# Mutational analysis of a nanobody interface with an archaeal ArnR1-like protein

Target sequence: MGIMGDILNVTADGGREGIIVSAISRKANLSHYAVLDKCEKLVEAGLVESVKNDRNRVFQITEKGLQFFQEFKRFQGLVESMNLRY

Starting nanobody (VHH) sequence: QLQLVESGGGLVQPGGSLRLSCEASGFTVSKFNNYWYRQAPGKQRELVAFIMLLDMIGYADSVKGRFTISRDNAKNTVYLQMNSLRPEDTAIYYCVTKEITDTGSTEYWGKGTPVTVSS

Predicted structure:
């Protein structure tokens, strides 16, 4: 699933309330700066929105982002080797 | 008008190479998800490779390591480089572009370009 897929997965799990950078960093195992860099690219592509809430910057997946992520997961599953159990 | 025109197919010997091109008009390929499908006679269409937004790429297991998908935004063209071709790669190859929106998706298909791998 690569770095972008991991961030999309974590952001989708944040739902309508969104997720802050520190939580993304922790859940995706990425530095704070890497999360900010990748999230800005996702915002530019229209897959995620950045919203301020009090003193926090919250990232929320857009409806386009949800549809895109579902498409990516479907096709990733189609192309991956499915022998994931021993 | 939205159009996809494939080219680069042909007859090639096993082990050979071909480069398929899919030139888009009426839209910008970098803003959509792009796919190559193929269909052999008597078989269902199958996904071969995709390149999505932010260059998120994937390949079918049967072509991994042999095929490479890429995109040239300046030429508004998607490519499929096919190396080490095998007879089982014989099929009509289709370029597909998919726009994902809040309400669903719309697919656009090229006419296809035939590839034959045979002695």
């Amino acid at each position: 699933m690569g770095i972008m897929g991991d961030i999309l997965n974590v952001t989708a799990d944040g739902g309508r309330e969104g997720i802050i950078v520190s939580a993304i960093s922790r859940k995706a195992n990425l530095s704070h700066y890497a999360v900010l860099d990748k999230c800005e690219k996702l915002v530019e592509a229209g897959l995620v929105e950045s919203v301020k809430n009090d003193r926090n910057r919250v990232f929320q997946i857009t409806e386009k982002g949800l549809q895109f992520f579902q498409e990516f997961k479907r096709f990733q599953g189609l192309v991956e080797s499915m022998n994931l159990r021993y | 008008q939205l159009q996809l025109v494939e080219s680069g197919g042909g007859l090639v010997q096993p082990g050979g190479s071909l480069r398929l091109s899919c030139e888009a008009s009426g839209f910008t390929v970098s803003k959509f998800n792009n796919y190559w499908y193929r269909q052999a006679p008597g078989k269902q269409r199958e996904l071969v490779a995709f390149i999505m937004l932010l260059d998120m790429i994937g390949y079918a297991d049967s072509v991994k390591g042999r095929f490479t998908i890429s995109r040239d935004n300046a030429k508004n063209t998607v490519y499929l480089q096919m190396n080490s071709l095998r007879p089982e790669d014989t099929a009509i190859y289709y370029c597909v572009t998919k726009e994902i929106t809040d309400t669903g998706s719309t697919e656009y298909w090229g006419k296809g370009t035939p590839v034959t791998v045979s002695s």

## The binding site

The target was an ArnR1-like winged helix-turn-helix domain-containing protein from Archaea, of which this sequence may represent one domain. Both chains were numbered sequentially, without an antibody numbering scheme. All structures and outcomes were computed, with designs compared by scoring their predicted interfaces, and none was confirmed by experiment.

The site was mostly helical. One target helix presented Phe68, Phe72 and Phe75 as an aromatic ridge, bordered by Lys64, Gln67 and Glu71 and continuing toward Leu78 and Val79. Target residues Met4, Lys41, Leu42 and Ala45 formed an adjoining patch.

In the starting nanobody, Phe50, Met52, Leu53, Leu54 and Met56 of CDR2 covered the ridge and the patch. Asn33 and Tyr35 of CDR1 and the framework residue Leu47 also met the ridge. CDR3 lay along the polar border, where its Lys98 formed a salt bridge with target Glu71. At each step a script mutated the current lead, meaning the best nanobody so far.

## CDR2 and the aromatic ridge

The first step combined p.Leu54Trp with p.Thr101Tyr, and predicted binding was reduced. Leu54 had rested against target Met4, Lys41, Leu42 and Ala45, whereas Thr101 in CDR3 had only grazed target Lys64 and Gln67. The variant could not be placed reliably on the target. Added bulk was a plausible cause, but neither mutation could be singled out.

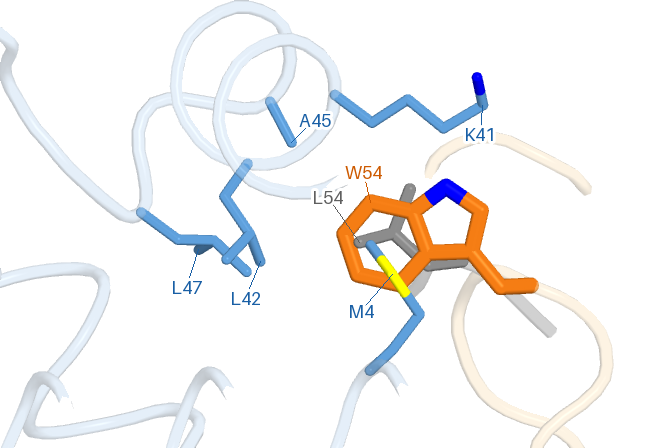
Close-up of p.Leu54Trp, with the old side chain in gray, the new one in orange and target residues, including Met4, Lys41, Leu42 and Ala45, in blue. Dashes in these pictures mark polar contacts in a single prediction; a bond that most other predictions lack is treated as absent in the text.

With p.Met52Leu, the nanobody was predicted to bind far more weakly. Met52 had sat centrally among target Phe68, Glu71, Phe72 and Phe75, and no dependable pose emerged for its replacement. Since both side chains are hydrophobic, the loss suggested that branched leucine fitted less well than flexible methionine.

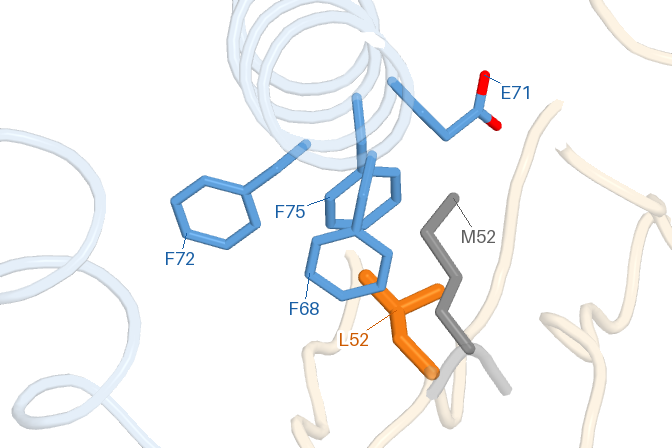
The p.Met52Leu mutation beside target Phe68, Glu71, Phe72 and Phe75.

When p.Tyr35Phe was paired with p.Leu54Gln, the modelled interface deteriorated sharply. The former removed the hydroxyl that had hydrogen-bonded to target Glu71, and the latter brought a polar amide to the largely nonpolar patch around target Leu42. The binding mode became uncertain, and the two effects could not be separated.

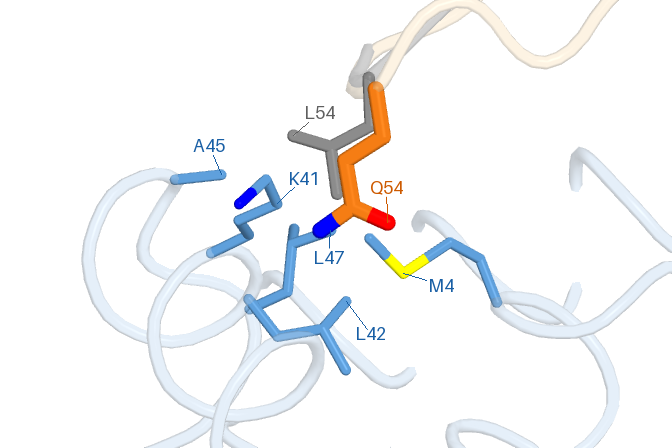
The p.Leu54Gln mutation, laid onto the earlier pose, near target Met4, Lys41, Leu42 and Ala45.

The next mutation, p.Leu53Phe, gave a predicted loss. Leu53 had contacted target Phe68, and phenylalanine kept that contact while also reaching target Ala45 and Leu47. The broader footprint did not explain the result.

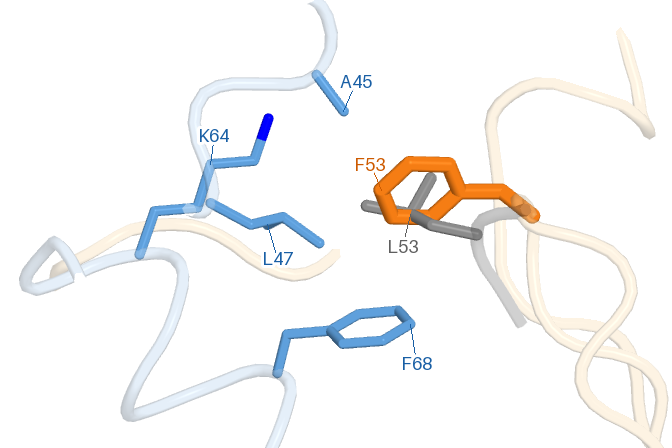
Target Ala45, Leu47, Lys64 and Phe68 around p.Leu53Phe.

The p.Met52Arg variant was far inferior by the score. Methionine's packing on the ridge gave way to an unresolved binding mode, probably because a charged guanidinium group is costly to bury among phenylalanines, even with target Glu71 nearby.

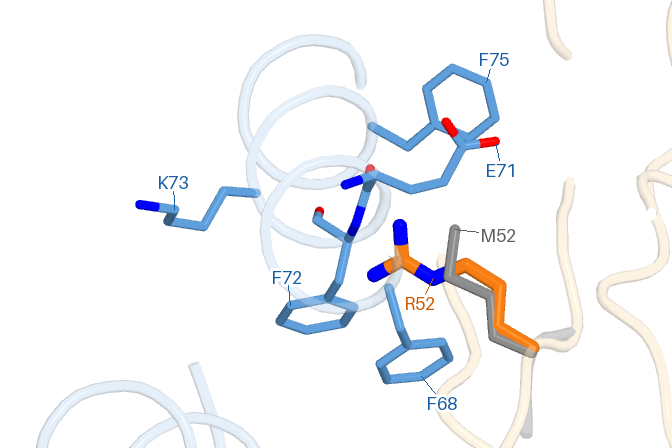
The p.Met52Arg variant, superposed on the earlier pose, with target Phe68, Glu71, Phe72 and Phe75.

## The flanks of the ridge

Introducing p.Tyr59Leu and p.Ile100Val together left predicted binding essentially unchanged. Position 59 in CDR2 only brushed target Val79 with either side chain, while the shorter Val100 in CDR3 gave up isoleucine's contact with target Gln67. Elsewhere, nanobody Asn33 lost its contact with target Phe68, and nanobody Asp61 gained a backbone hydrogen bond to target Val79. These changes may have offset one another.

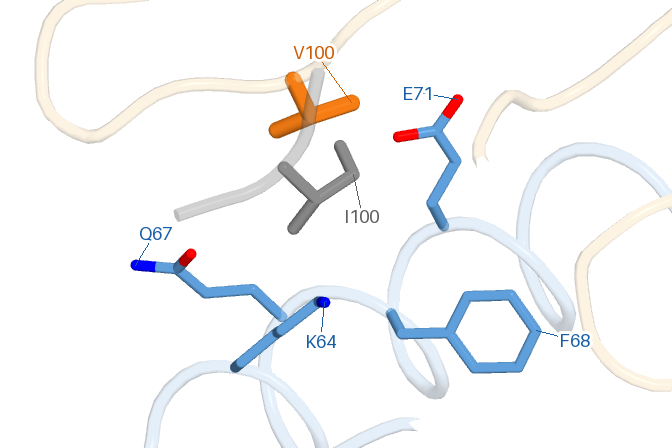
The p.Ile100Val mutation with target Lys64, Gln67, Phe68 and Glu71.

The combination of p.Leu53Val and p.Tyr59Ile was about level by the score. Valine preserved leucine's contact with target Phe68, and Ile59 remained as marginal to target Val79 as tyrosine had been. Both positions appeared to tolerate a smaller aliphatic residue, and the starting design remained the current lead.

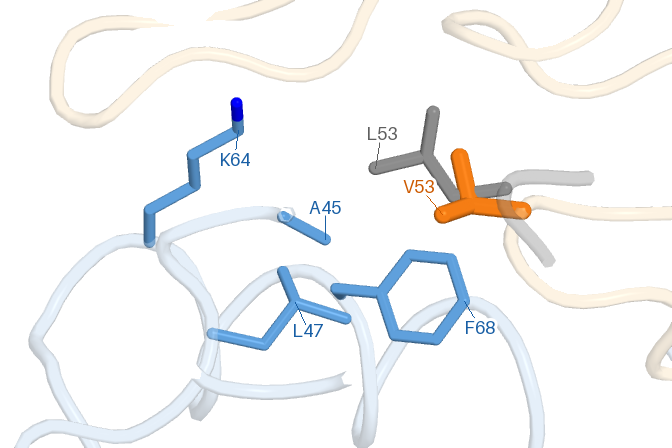
View of p.Leu53Val against target Ala45, Leu47, Lys64 and Phe68.

After p.Phe50Ile, the nanobody was predicted to bind more weakly. Phe50 had spanned target Phe72 and Phe75, but isoleucine reached only Phe75. Nanobody Leu47 gained contact with target Leu78, while nanobody Asn33 parted from target Phe68. The broad ring seemed better suited to bridging neighbouring turns of the helix.

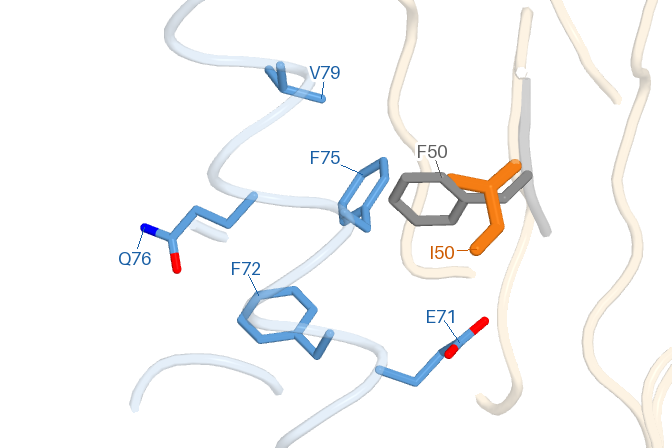
The p.Phe50Ile mutation facing target Phe72, Phe75, Gln76 and Val79.

With p.Tyr35Ser, the modelled interface improved, and the variant became the current lead. Tyrosine had hydrogen-bonded to target Glu71 and leaned on target Phe75, whereas serine scarcely reached Phe75. Nanobody Leu47 meanwhile gained contact with target Leu78. The smaller residue may have let neighbouring side chains settle more comfortably, although the contacts alone did not account for the gain.

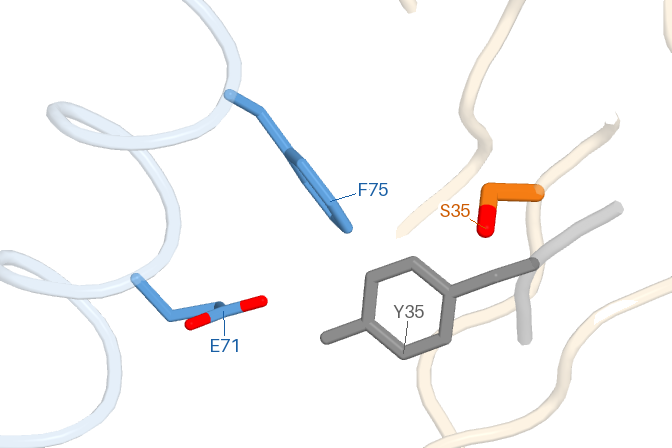
Target Glu71 and Phe75 beside p.Tyr35Ser.

On this Ser35 background, p.Asp102Gln made no appreciable difference to predicted binding. In the current lead, Asp102 of CDR3 only skimmed target Lys64 and Gln67, while glutamine lay against target Glu63 and Lys64. Extra contact at this polar edge apparently counted for little, and the mutation was not kept.

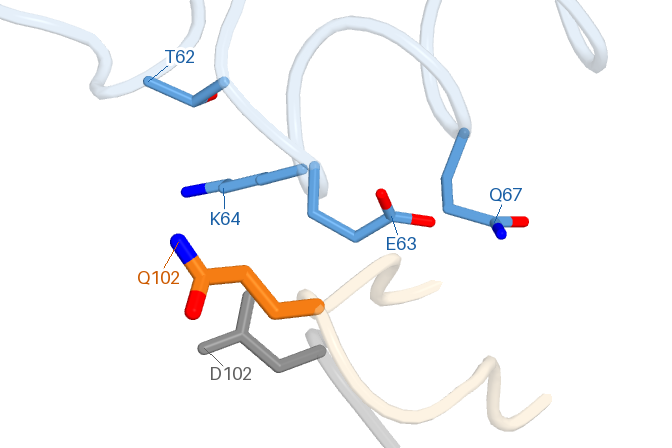
The p.Asp102Gln mutation near target Thr62, Glu63, Lys64 and Gln67.

## The hydrophobic centre and its neighbours

The p.Met52Leu mutation was then repeated in the presence of Ser35, and predicted binding was greatly reduced. This time leucine could be placed against target Phe68, Phe72 and Phe75, but it lacked methionine's contact with Glu71. The result again implied that shape and reach mattered as well as hydrophobicity.

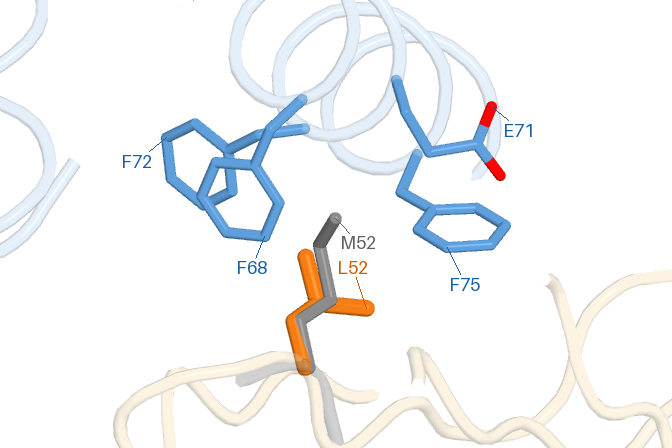
View of p.Met52Leu among target Phe68, Glu71, Phe72 and Phe75.

Combining p.Phe50Trp with p.Met52Val produced a large predicted loss. Phe50 and Met52 had together covered the target helix from Phe68 to Val79, and the double mutant had no well-defined pose. Tryptophan may have crowded the ridge or valine left a gap, but this step could not distinguish the two.

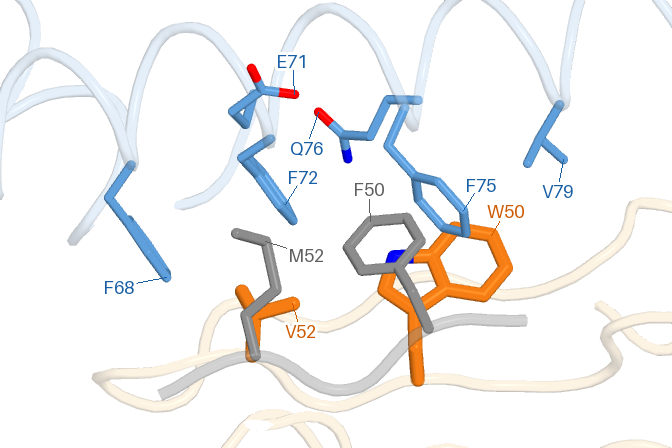
The p.Phe50Trp and p.Met52Val mutations along target Phe68, Phe72, Phe75 and Val79.

Following p.Leu54Tyr, the modelled interface deteriorated severely. Tyrosine retained leucine's contacts with target Met4, Lys41 and Leu42 and added a hydrogen bond to the Lys41 backbone, but it lost contact with target Ala45. The patch appeared to accommodate a large ring poorly, consistent with the earlier tryptophan-containing variant.

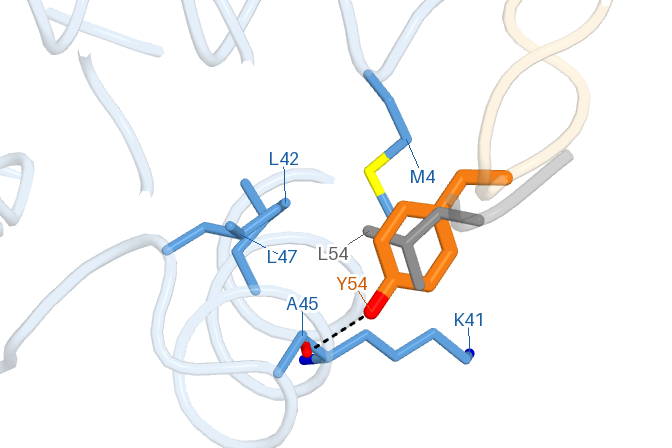
Target Met4, Lys41, Leu42 and Ala45 around p.Leu54Tyr.

The p.Met52Tyr variant was predicted to bind much more weakly. Where methionine had nestled against target Phe68, Glu71, Phe72 and Phe75, tyrosine yielded no trustworthy arrangement. One possible reason was the cost of burying its hydroxyl without a suitably placed partner.

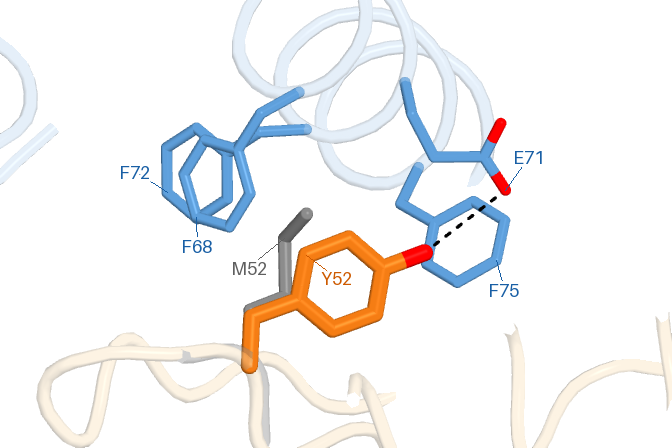
The p.Met52Tyr mutation with target Phe68, Glu71, Phe72 and Phe75.

In CDR1, p.Ser35Lys was far inferior by the score. Serine had made only glancing contact with target Phe75, and the lysine variant could not be positioned with confidence. A long, charged side chain was presumably hard to house beside the ridge.

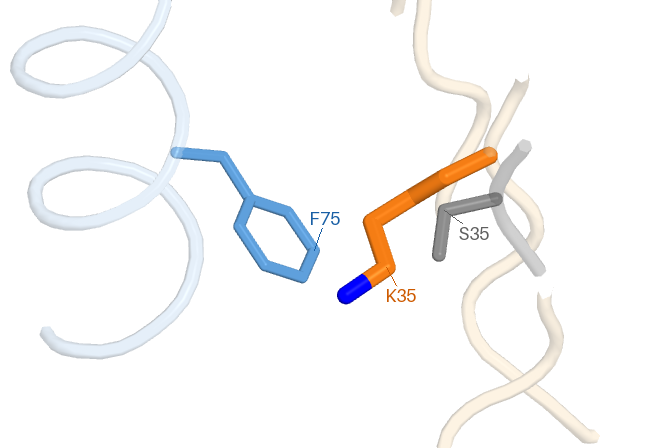
The p.Ser35Lys mutation next to target Phe75.

After p.Ile100Leu, predicted binding stayed about the same, and the current lead was retained. Isoleucine had touched target Gln67 and Glu71, whereas leucine touched Gln67 and Phe68. The isomers seemed to trade contacts of similar value.

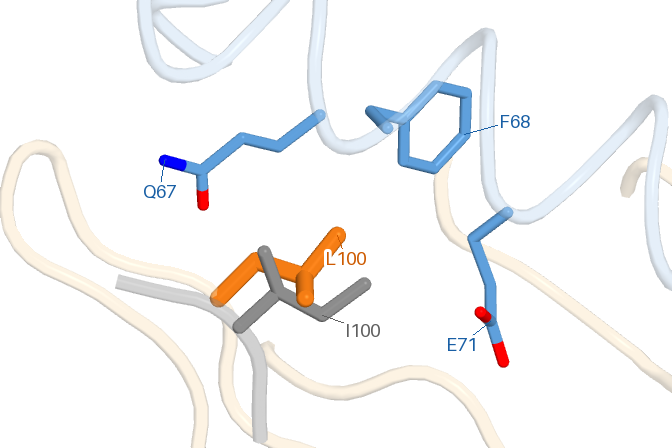
View of p.Ile100Leu with target Gln67, Phe68 and Glu71.

With p.Met52Phe, the nanobody was predicted to bind more tightly, and the mutation joined Ser35 in the current lead. Phenylalanine kept methionine's contacts with target Phe68, Glu71, Phe72 and Phe75, and nanobody Phe50 additionally reached target Gln76. A flat, nonpolar ring probably complemented the aromatic ridge while preserving the reach that leucine lacked. The contrast with tyrosine pointed to the hydroxyl as that residue's liability.

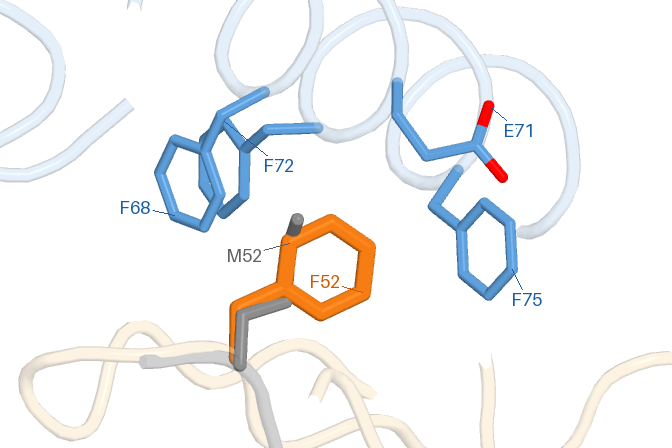
Target Phe68, Glu71, Phe72 and Phe75 around p.Met52Phe.

## Along the target helix, from Lys64 to Val79

Together, p.Ile100Ala and p.Thr101Gly gave a predicted gain, and both were carried forward. Ala100 lay against target Phe68, where isoleucine had met Gln67 and Glu71. Thr101 had grazed target Gln67, and glycine was similarly peripheral to target Lys64, Gln67 and Phe68. Nanobody Lys98 also no longer sat close to the like charge of target Arg74. Smaller residues may have let CDR3 rearrange and relieve that repulsion, but neither mutation was tested alone.

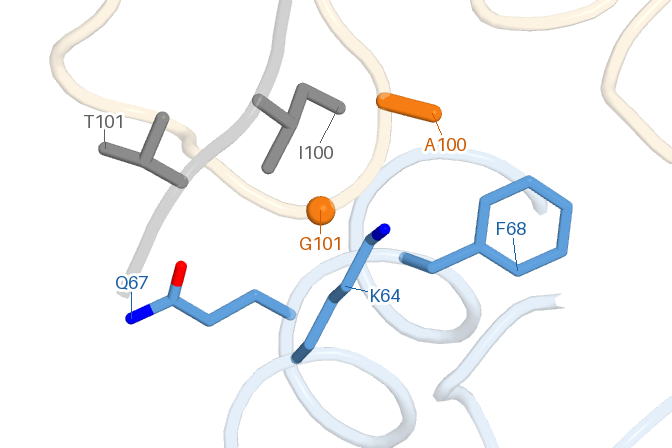
The p.Ile100Ala and p.Thr101Gly mutations near target Lys64, Gln67 and Phe68, with the old binder laid onto the new pose.

The p.Phe50Val mutation greatly reduced predicted binding. In the current lead, Phe50 contacted target Phe72, Phe75, Gln76 and Val79, whereas the valine variant had no reliable placement. As with isoleucine, a short, branched side chain probably could not cover this stretch of helix.

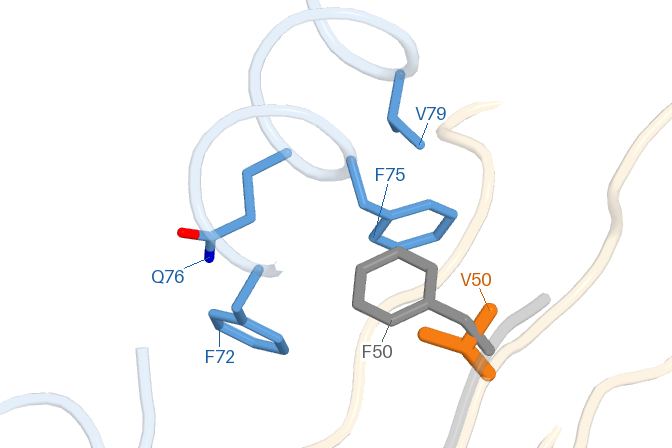
The p.Phe50Val mutation opposite target Phe72, Phe75, Gln76 and Val79.

## The interface as a whole

The best design carried p.Tyr35Ser, p.Met52Phe, p.Ile100Ala and p.Thr101Gly. It was far superior to the starting nanobody by the score, and its interface was predicted with confidence.

Final nanobody sequence: QLQLVESGGGLVQPGGSLRLSCEASGFTVSKFNNSWYRQAPGKQRELVAFIFLLDMIGYADSVKGRFTISRDNAKNTVYLQMNSLRPEDTAIYYCVTKEAGDTGSTEYWGKGTPVTVSS

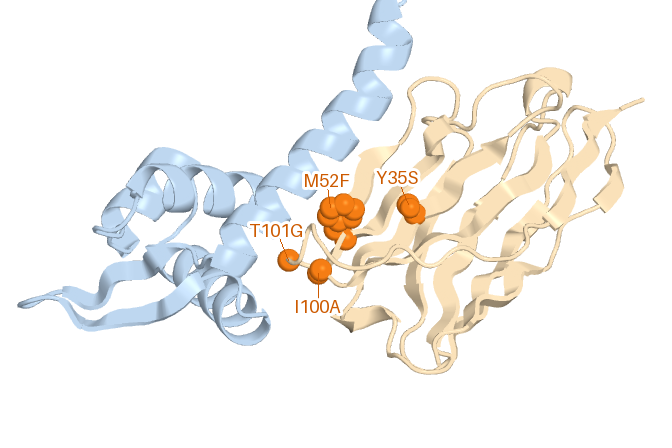
The final complex, with the target in pale blue, the nanobody in pale orange and side chains that differ from the start as orange spheres.

The predictions favored a hydrophobic CDR2 closely fitted to target Phe68, Phe72 and Phe75. Nanobody positions 50 and 52 carried this core, and phenylalanine was the best residue tried at each. Leucine was preferred at 54, and either leucine or valine served at 53. Nanobody Met56 covered target Met4, Leu8, Phe68 and Phe72, while framework residues Glu46, Leu47, Ala60 and Asp61 extended the interface toward target Asn83, although none of these was mutated.

Around the core, the predictions favored small side chains: serine at 35, and alanine with glycine at 100 and 101. Positions 59 and 102 appeared tolerant of the changes tried. The modelled losses argued against small branched residues at 50, leucine, arginine or tyrosine at 52, aromatic rings at 53 and 54, and lysine at 35. On this target, predicted binding seemed to depend more on the fit of nonpolar side chains than on additional contacts or hydrogen bonds.